A minibinder against a putative aliphatic sulfonates-binding protein

The target was a putative aliphatic sulfonates-binding protein: MQRLRLGAALLALLALAQSALADPAALRIGYQKGSASLVLAKEHGLLEQRFPATRVQWIEFPAGPQMLEALNVGSLDVGSTGDIPPIFAQAAGADLLYVGAEPPKPQAEVILVPEGSPIRSVAELKGRKVAFQKGSSAHNLLLRALKAAGLSMADIQPLFLTPADARAAFEQGSVDAWAIWDPYYSAMELEGHARLLANGEGLGLSGPFYLAARGYAEADPAFVQQVLGVISEAEALTRSDRDGSIALLAKFMGLPPAVIERSFQHRPASPIGPVTDDIAAAQQRTADLFLESRLLPKRVDVGSAVWRP

The starting binder had 64 residues: MYYPNDFRMMMEIKAEYGTSPSKKEMEEIIKKYSKKHGISEEELKEMLEMFSFFFGLDFDFDEE

Structure prediction before any mutation:
């Protein structure tokens, strides 16, 4: 009887220990159609293979703001965005954590002019029609590029267009310049429709970022770190299985393989790392620029939202 | 005591009025939430405009 009770107590302690070490029952992870690492992780089932006891649900979002909306209301656990959406989510009172960052990809953030355009510098954008998506990384790029050239948004004619509408306007000659990112950049470059005016080099850009619901990240920090590790392994496939990755992404995005290959040249693969003090400072400078430009209604403290597990 | 934050306000507007409120609906929104938050109508208009792109809202403050 004592040996039976001792054995039952040991089994109960082992069950409690295994329960405390068990992966979460569910992971709802958001991605955008153009997120190469997340699409590769999704299409290869890498999270499902690594975490067989976790129900992984992939949720596609059209843009970062919708993803962070879902994250804040508890419909999503982990997501990824560019630099601007988290700043606005935080300003609106969202309870999100920056759980990871990739090194910036400054060659993939561009200002384009039509192939035959006489415009040769950012300073020559003064008085010109410039298309971009409001509140995007392209918006931030344009602000910083204008500032570096001694200009502000007041010196140009901004046209707030989606990437699809901006592409149509640009191809028709209805706008003088277009601030955009890959794969739109690579497509326009390869079609011979556009010339590079400027990119993000030297502008101190940050992102992309990985975000989590605070409660989710705090409940199991090791699991969230492992999820980011699997996404990093997926991104490494763009080197170790380059042709397979190009083919898969081309099919998924509905783009020619050459466009995907060109976009990889602008975006070298890199693992997801912690949001370092330097990355947080770069993100804070972006938030402050949007505030002083009267684009952000409230000051945010980016550091207060940085995950320190 | 329970006070809505800006995120909650924007979500309430979206749920009640959709993504593209009419001009008359915008007038209703401004009066309602200006009183609710205790801020001027002008300050609220500016805040709504700055947040509109994030929440996928198309606010029309201009005369036709």
């Amino acid at each position: 009887m004592q040996r039976l009770r001792l054995g039952a107590a040991l089994l109960a302690l082992l069950a409690l220990a295994q329960s405390a070490l068990a992966d979460p029952a569910a992971l709802r992870i958001g991605y955008q159609k153009g997120s190469a690492s997340l699409v590769l992780a999704k299409e290869h089932g890498l999270l499902e293979q690594r975490f067989p006891a976790t129900r992984v649900q992939w949720i596609e979002f059209p843009a970062g703001p919708q993803m962070l909306e879902a994250l804040n209301v508890g419909s999503l656990d982990v997501g990824s965005t560019g630099d601007i959406p988290p700043i606005f989510a935080q300003a609106a009172g969202a309870d999100l954590l920056y759980v990871g960052a990739e090194p910036p990809k400054p060659q993939a953030e561009v200002i384009l002019v039509p192939e035959g355009s006489p415009i040769r510098s950012v300073a020559e954008l003064k008085g010109r029609k410039v298309a971009f998506q409001k509140g995007s990384s392209a918006h931030n790029l344009l602000l910083r590029a204008l500032k570096a050239a001694g200009l502000s948004m007041a010196d140009i004619q901004p046209l707030f267009l989606t990437p699809a509408d901006a592409r149509a306007a640009f191809e028709q000659g209805s706008v003088d310049a277009w601030a955009i990112w890959d794969p739109y950049y690579s497509a326009m470059e390869l079609e011979g429709h556009a010339r590079l005016l400027a990119n993000g080099e030297g502008l101190g850009l940050s992102g992309p970022f990985y975000l989590a619901a605070r409660g989710y990240a705090e409940a199991d920090p090791a699991f969230v770190q492992q999820v980011l590790g699997v996404i990093s392994e997926a991104e490494a496939l763009t080197r170790s299985d380059r042709d397979g990755s190009i083919a898969l992404l081309a099919k998924f995005m509905g783009l020619p393989p050459a466009v995907i290959e060109r976009s990889f040249q602008h975006r070298p693969a890199s693992p997801i790392g912690p949001v370092t003090d330097d990355i947080a400072a770069a993100q804070q400078r972006t938030a402050d620029l949007f505030l002083e430009s009267r684009l952000l209604p409230k000051r945010v403290d980016v550091g207060s939202a940085v995950w320190r597990p | 005591m329970y006070y809505p934050n800006d995120f909650r306000m924007m979500m309430e507007i979206k749920a009640e009025y959709g993504t593209s409120p009419s001009k008359k609906e915008m007038e209703e929104i401004i009066k309602k939430y200006s009183k609710k938050h205790g801020i001027s109508e002008e300050e609220l208009k500016e805040m709504l405009e700055m947040f509109s792109f994030f929440f996928g809202l198309d606010f029309d403050f201009d005369e036709e």

The target site combined nonpolar helical residues (P65, P85, F88, A89, A91, A92), the polar E69 and N72, and loops around G93, K134 and P297. The binder's first helix brought F7 to it, with salt bridges from D6 to target K298 and from K14 to target E69. Its third helix supplied M50, F51, F53, F54 and F55. All structures and changes in binding were computed, not measured. Each round was compared with the template, the best design up to that point.

When it came to F7V, in the first helix, predicted binding got far worse. The phenyl ring had rested against target E69, N72, A92 and A94, and the variant could not be placed reliably. Valine was probably too short to cover that surface.

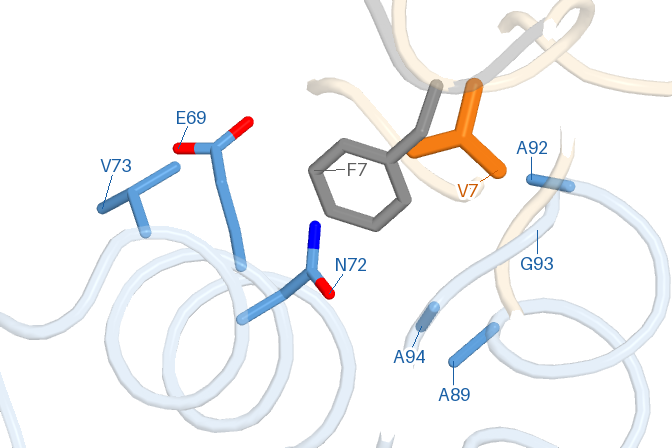
F7V laid onto the earlier pose near target E69, N72 and A92, with the old side chain gray, the new one orange and target residues blue. Dashes in these pictures mark polar contacts in a single prediction; the discussion ignores those that don't recur across predictions.

According to the model, M47L, in the third helix, increased binding. Methionine had made no lasting contact and leucine only grazed target K298, so the contacts did not explain the gain. The variant became the template.

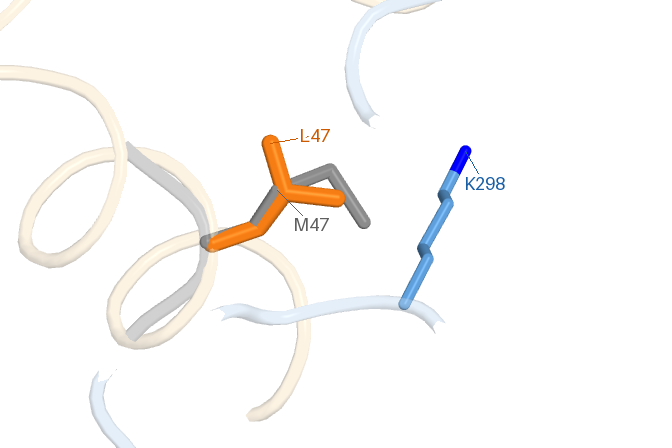
M47L beside target K298.

With that template as the baseline, F7Y and K14R together sharply lowered predicted affinity. No dependable bound structure emerged to show what became of the ring's contacts or the salt bridge to target E69. Arginine kept the positive charge, making tyrosine's added hydroxyl the likelier cause.

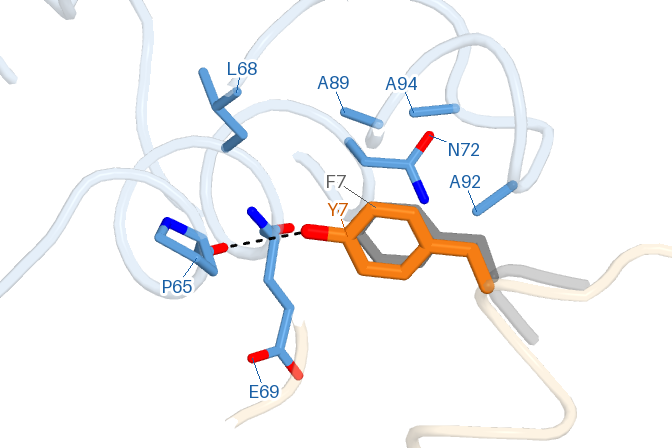
F7Y among target L68, E69, N72 and A92.

A variant with D6M and K14R, both in the first helix, was set against the template, and its computed binding was superior. M6 gave up the salt bridge to target K298 but kept the packing and backbone hydrogen bond with target A92, while R14 still paired with target E69. Binder M11 gained contact with target V73, and binder L47 with target P297. Broader nonpolar contact may have helped, though neither swap could be credited alone. Both were kept, and the tolerance of R14 further implicated F7Y in the previous round.

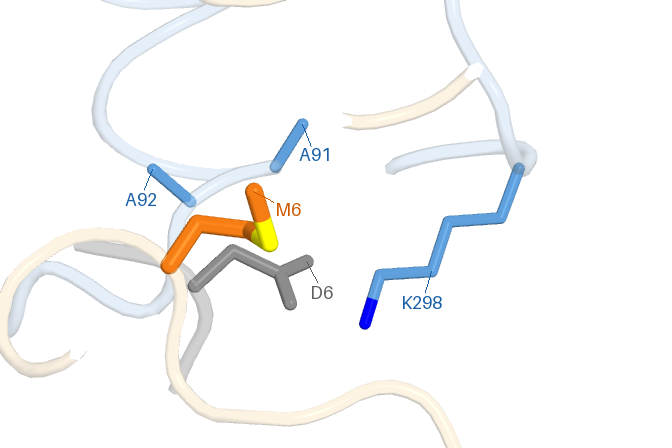
D6M near target A91, A92 and K298.

Following F7H and the third-helix swap E49N, modelled binding was greatly reduced. Histidine hydrogen-bonded to the backbone of target N72 but lost phenylalanine's contacts with target E69 and A89, and binder M50 drew away from target L295 and L296. Position 49 merely brushed target K134 before and after, suggesting that the smaller, more polar ring at 7 was the main cost.

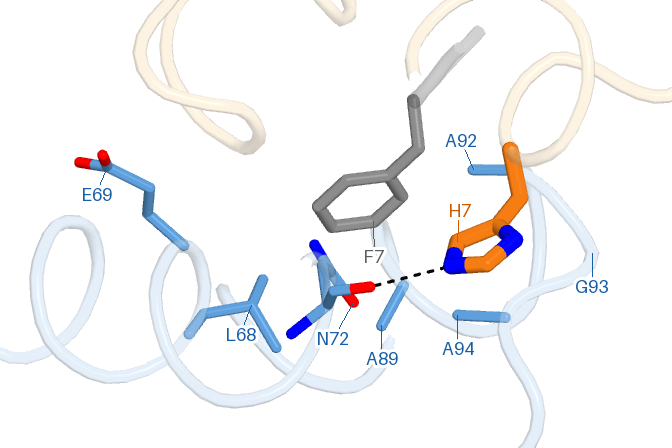
F7H near target N72, A92, G93 and A94.

Checked in silico, F7L with F53Y looked like a large downgrade. Leucine held on to target N72 and A92 but no longer reached E69, A89 or A94. In the third helix, Y53 left target F88 and G135 for Q133 and K134, hydrogen-bonding to Q133. The new bond apparently could not repay the packing lost at these positions.

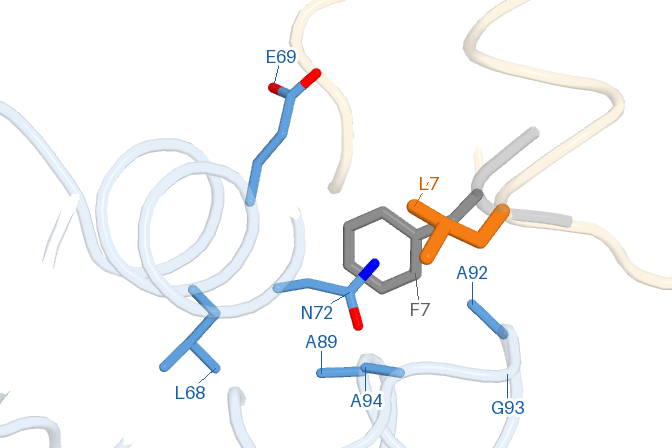
F7L near target E69, N72, A89 and A92.

As for L47H with F53L, predicted binding got much worse. Binder L47 had leaned on target P297, and binder F53 on target F88 and G135, but the variant had no trustworthy placement. Either a polar ring beside proline or the loss of an aromatic partner for F88 could have been responsible.

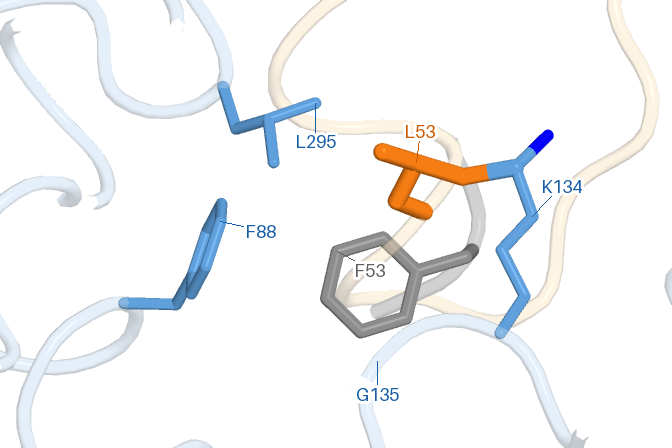
F53L near target F88, K134 and G135.

In the model, the third-helix pair M50I and F53G decreased binding. I50 retained target L296 and P297 but lost L295, and G53 made no persistent contact. Glycine removed the ring that had met target F88 and may also have loosened the helix, although its effect was not isolated.

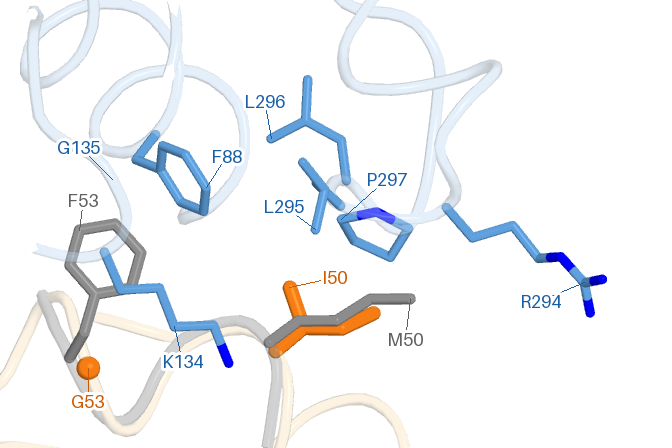
M50I and F53G with target F88, G135, L295 and P297.

Relative to the template, F54M lowered predicted affinity. This third-helix ring had sat among target P65, P85, F88 and A89, and methionine reached all but P85. A flexible chain seemed to fill that nonpolar hollow less well, and a new hydrogen bond between binder E49 and target K134 did not make up the difference.

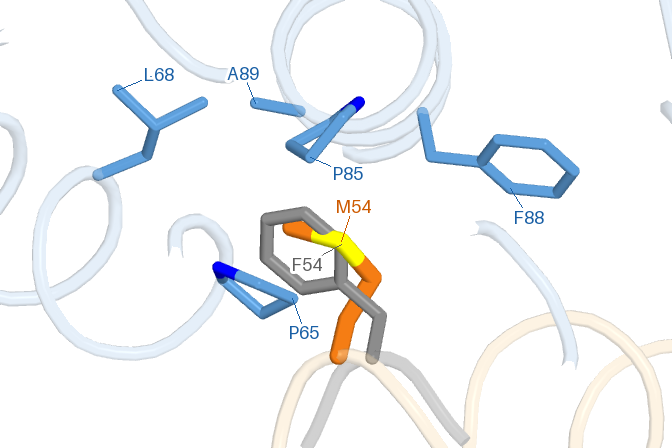
F54M among target P65, P85, F88 and A89.

When Y3V, in the binder's N-terminal loop, was combined with M50I and set against the template, computed binding came out superior. V3 settled against target P297 and K298, which tyrosine had only skimmed. I50 kept target P297 and exchanged L295 and L296 for F88. Binder F7 gained target G93 while losing its backbone hydrogen bond to target A92. Compact branched side chains may have suited the surface around the proline, but their shares of the gain were unresolved. Both swaps entered the template.

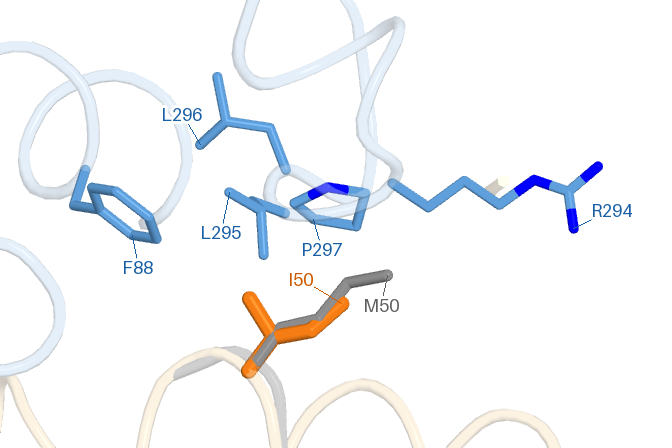
M50I near target F88, L295, L296 and P297.

After F7Y and the third-helix swap F55Y, predicted binding was greatly reduced. Both phenylalanines had touched target E69 and A92, and the variant yielded no reliable complex. Hydroxyls there may have been crowded or deprived of water.

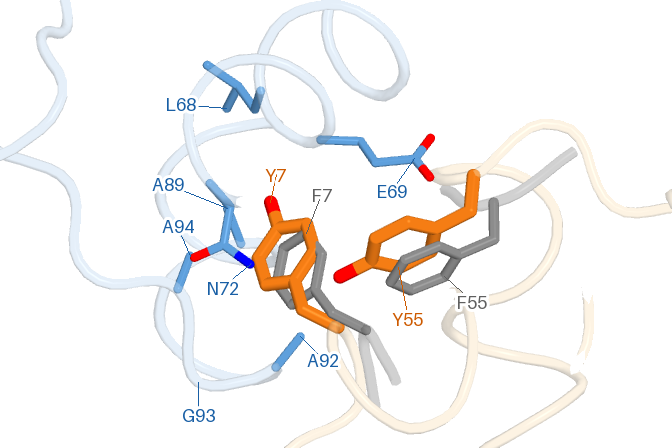
F7Y and F55Y near target E69, N72 and A92.

Assessed by computation, I50L with F54Y looked like a downgrade. L50 stayed on target P297 but traded F88 for L295. Y54 preserved the ring's contacts and added a hydrogen bond to the backbone of target P85. The loss may have come from leucine's shift or from the cost of burying a hydroxyl.

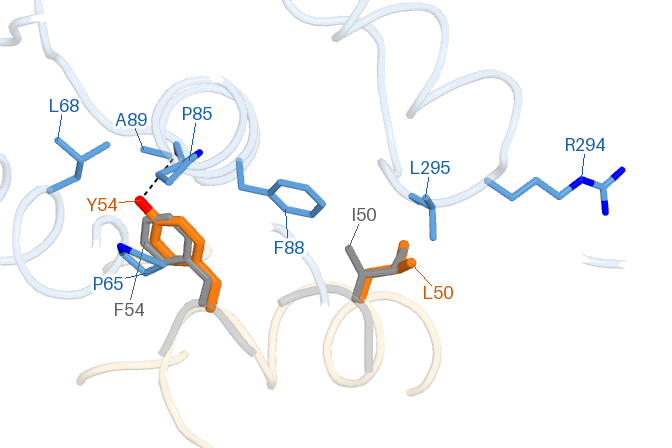
F54Y and I50L with target P65, P85, F88 and L295.

In the case of F7Y with L47D, modelled binding got far worse. The template's F7 had spanned the target from E69 and N72 to A92, and its L47 had met target P297, whereas the variant's position was uncertain. A carboxylate beside proline may have compounded the difficulty with tyrosine.

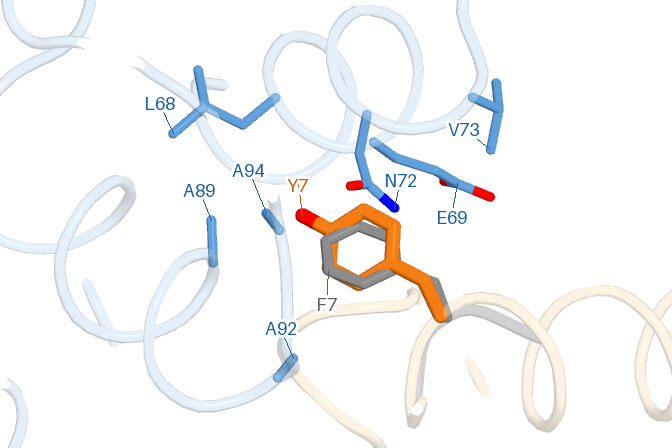
F7Y near target E69, N72, V73 and A92.

According to the model, M6I with F7H greatly decreased binding. Both original residues had lain against target A92, and no convincing bound arrangement was found without them. Histidine had accompanied a large loss before, though a β-branched isoleucine might also have strained the first helix.

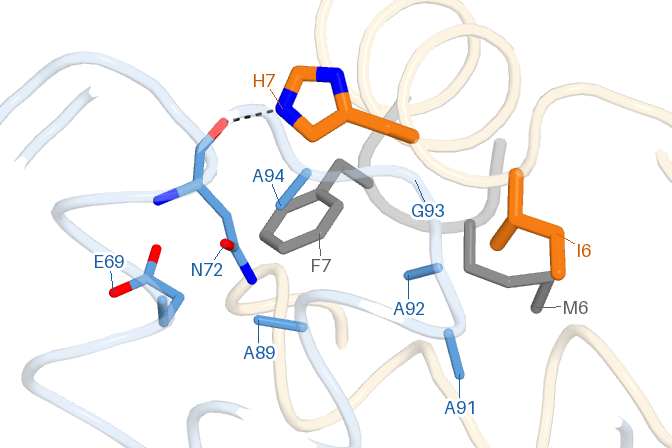
F7H and M6I near target N72, A91 and A92.

The best design carried Y3V, D6M, K14R, M47L and I50 in place of M50, and was predicted to bind far better than the start, through a confidently modelled interface: MYVPNMFRMMMEIRAEYGTSPSKKEMEEIIKKYSKKHGISEEELKELLEIFSFFFGLDFDFDEE

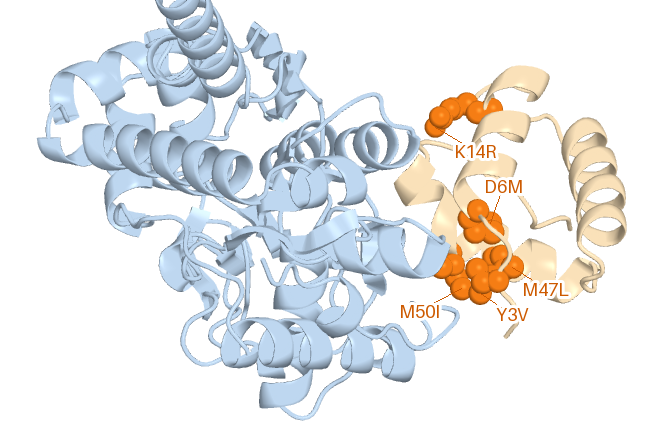
The final complex, with the target pale blue, the binder pale orange and side chains that differ from the start as orange spheres.

The predictions favored a largely nonpolar binder face built around phenylalanines. Binder F7 covered the target patch around N72 and A92, and F54 filled the hollow at target P65, P85, F88 and A89. Binder F51 and F53 met target F88, and binder F55 met target A92. Aliphatic side chains at binder 3, 47 and 50 gathered around target P297, methionines at 6 and 11 touched target A92 and V73, and a positive charge at 14 paired with target E69.

Above all, the predictions argued against replacing binder F7: every variant that did so fared far worse, although only valine was tested alone. They also disfavored variants that removed the ring at binder 53 or 54, added hydroxyls to the interface rings, or made position 47 polar. New hydrogen bonds did not rescue designs that gave up these phenylalanines.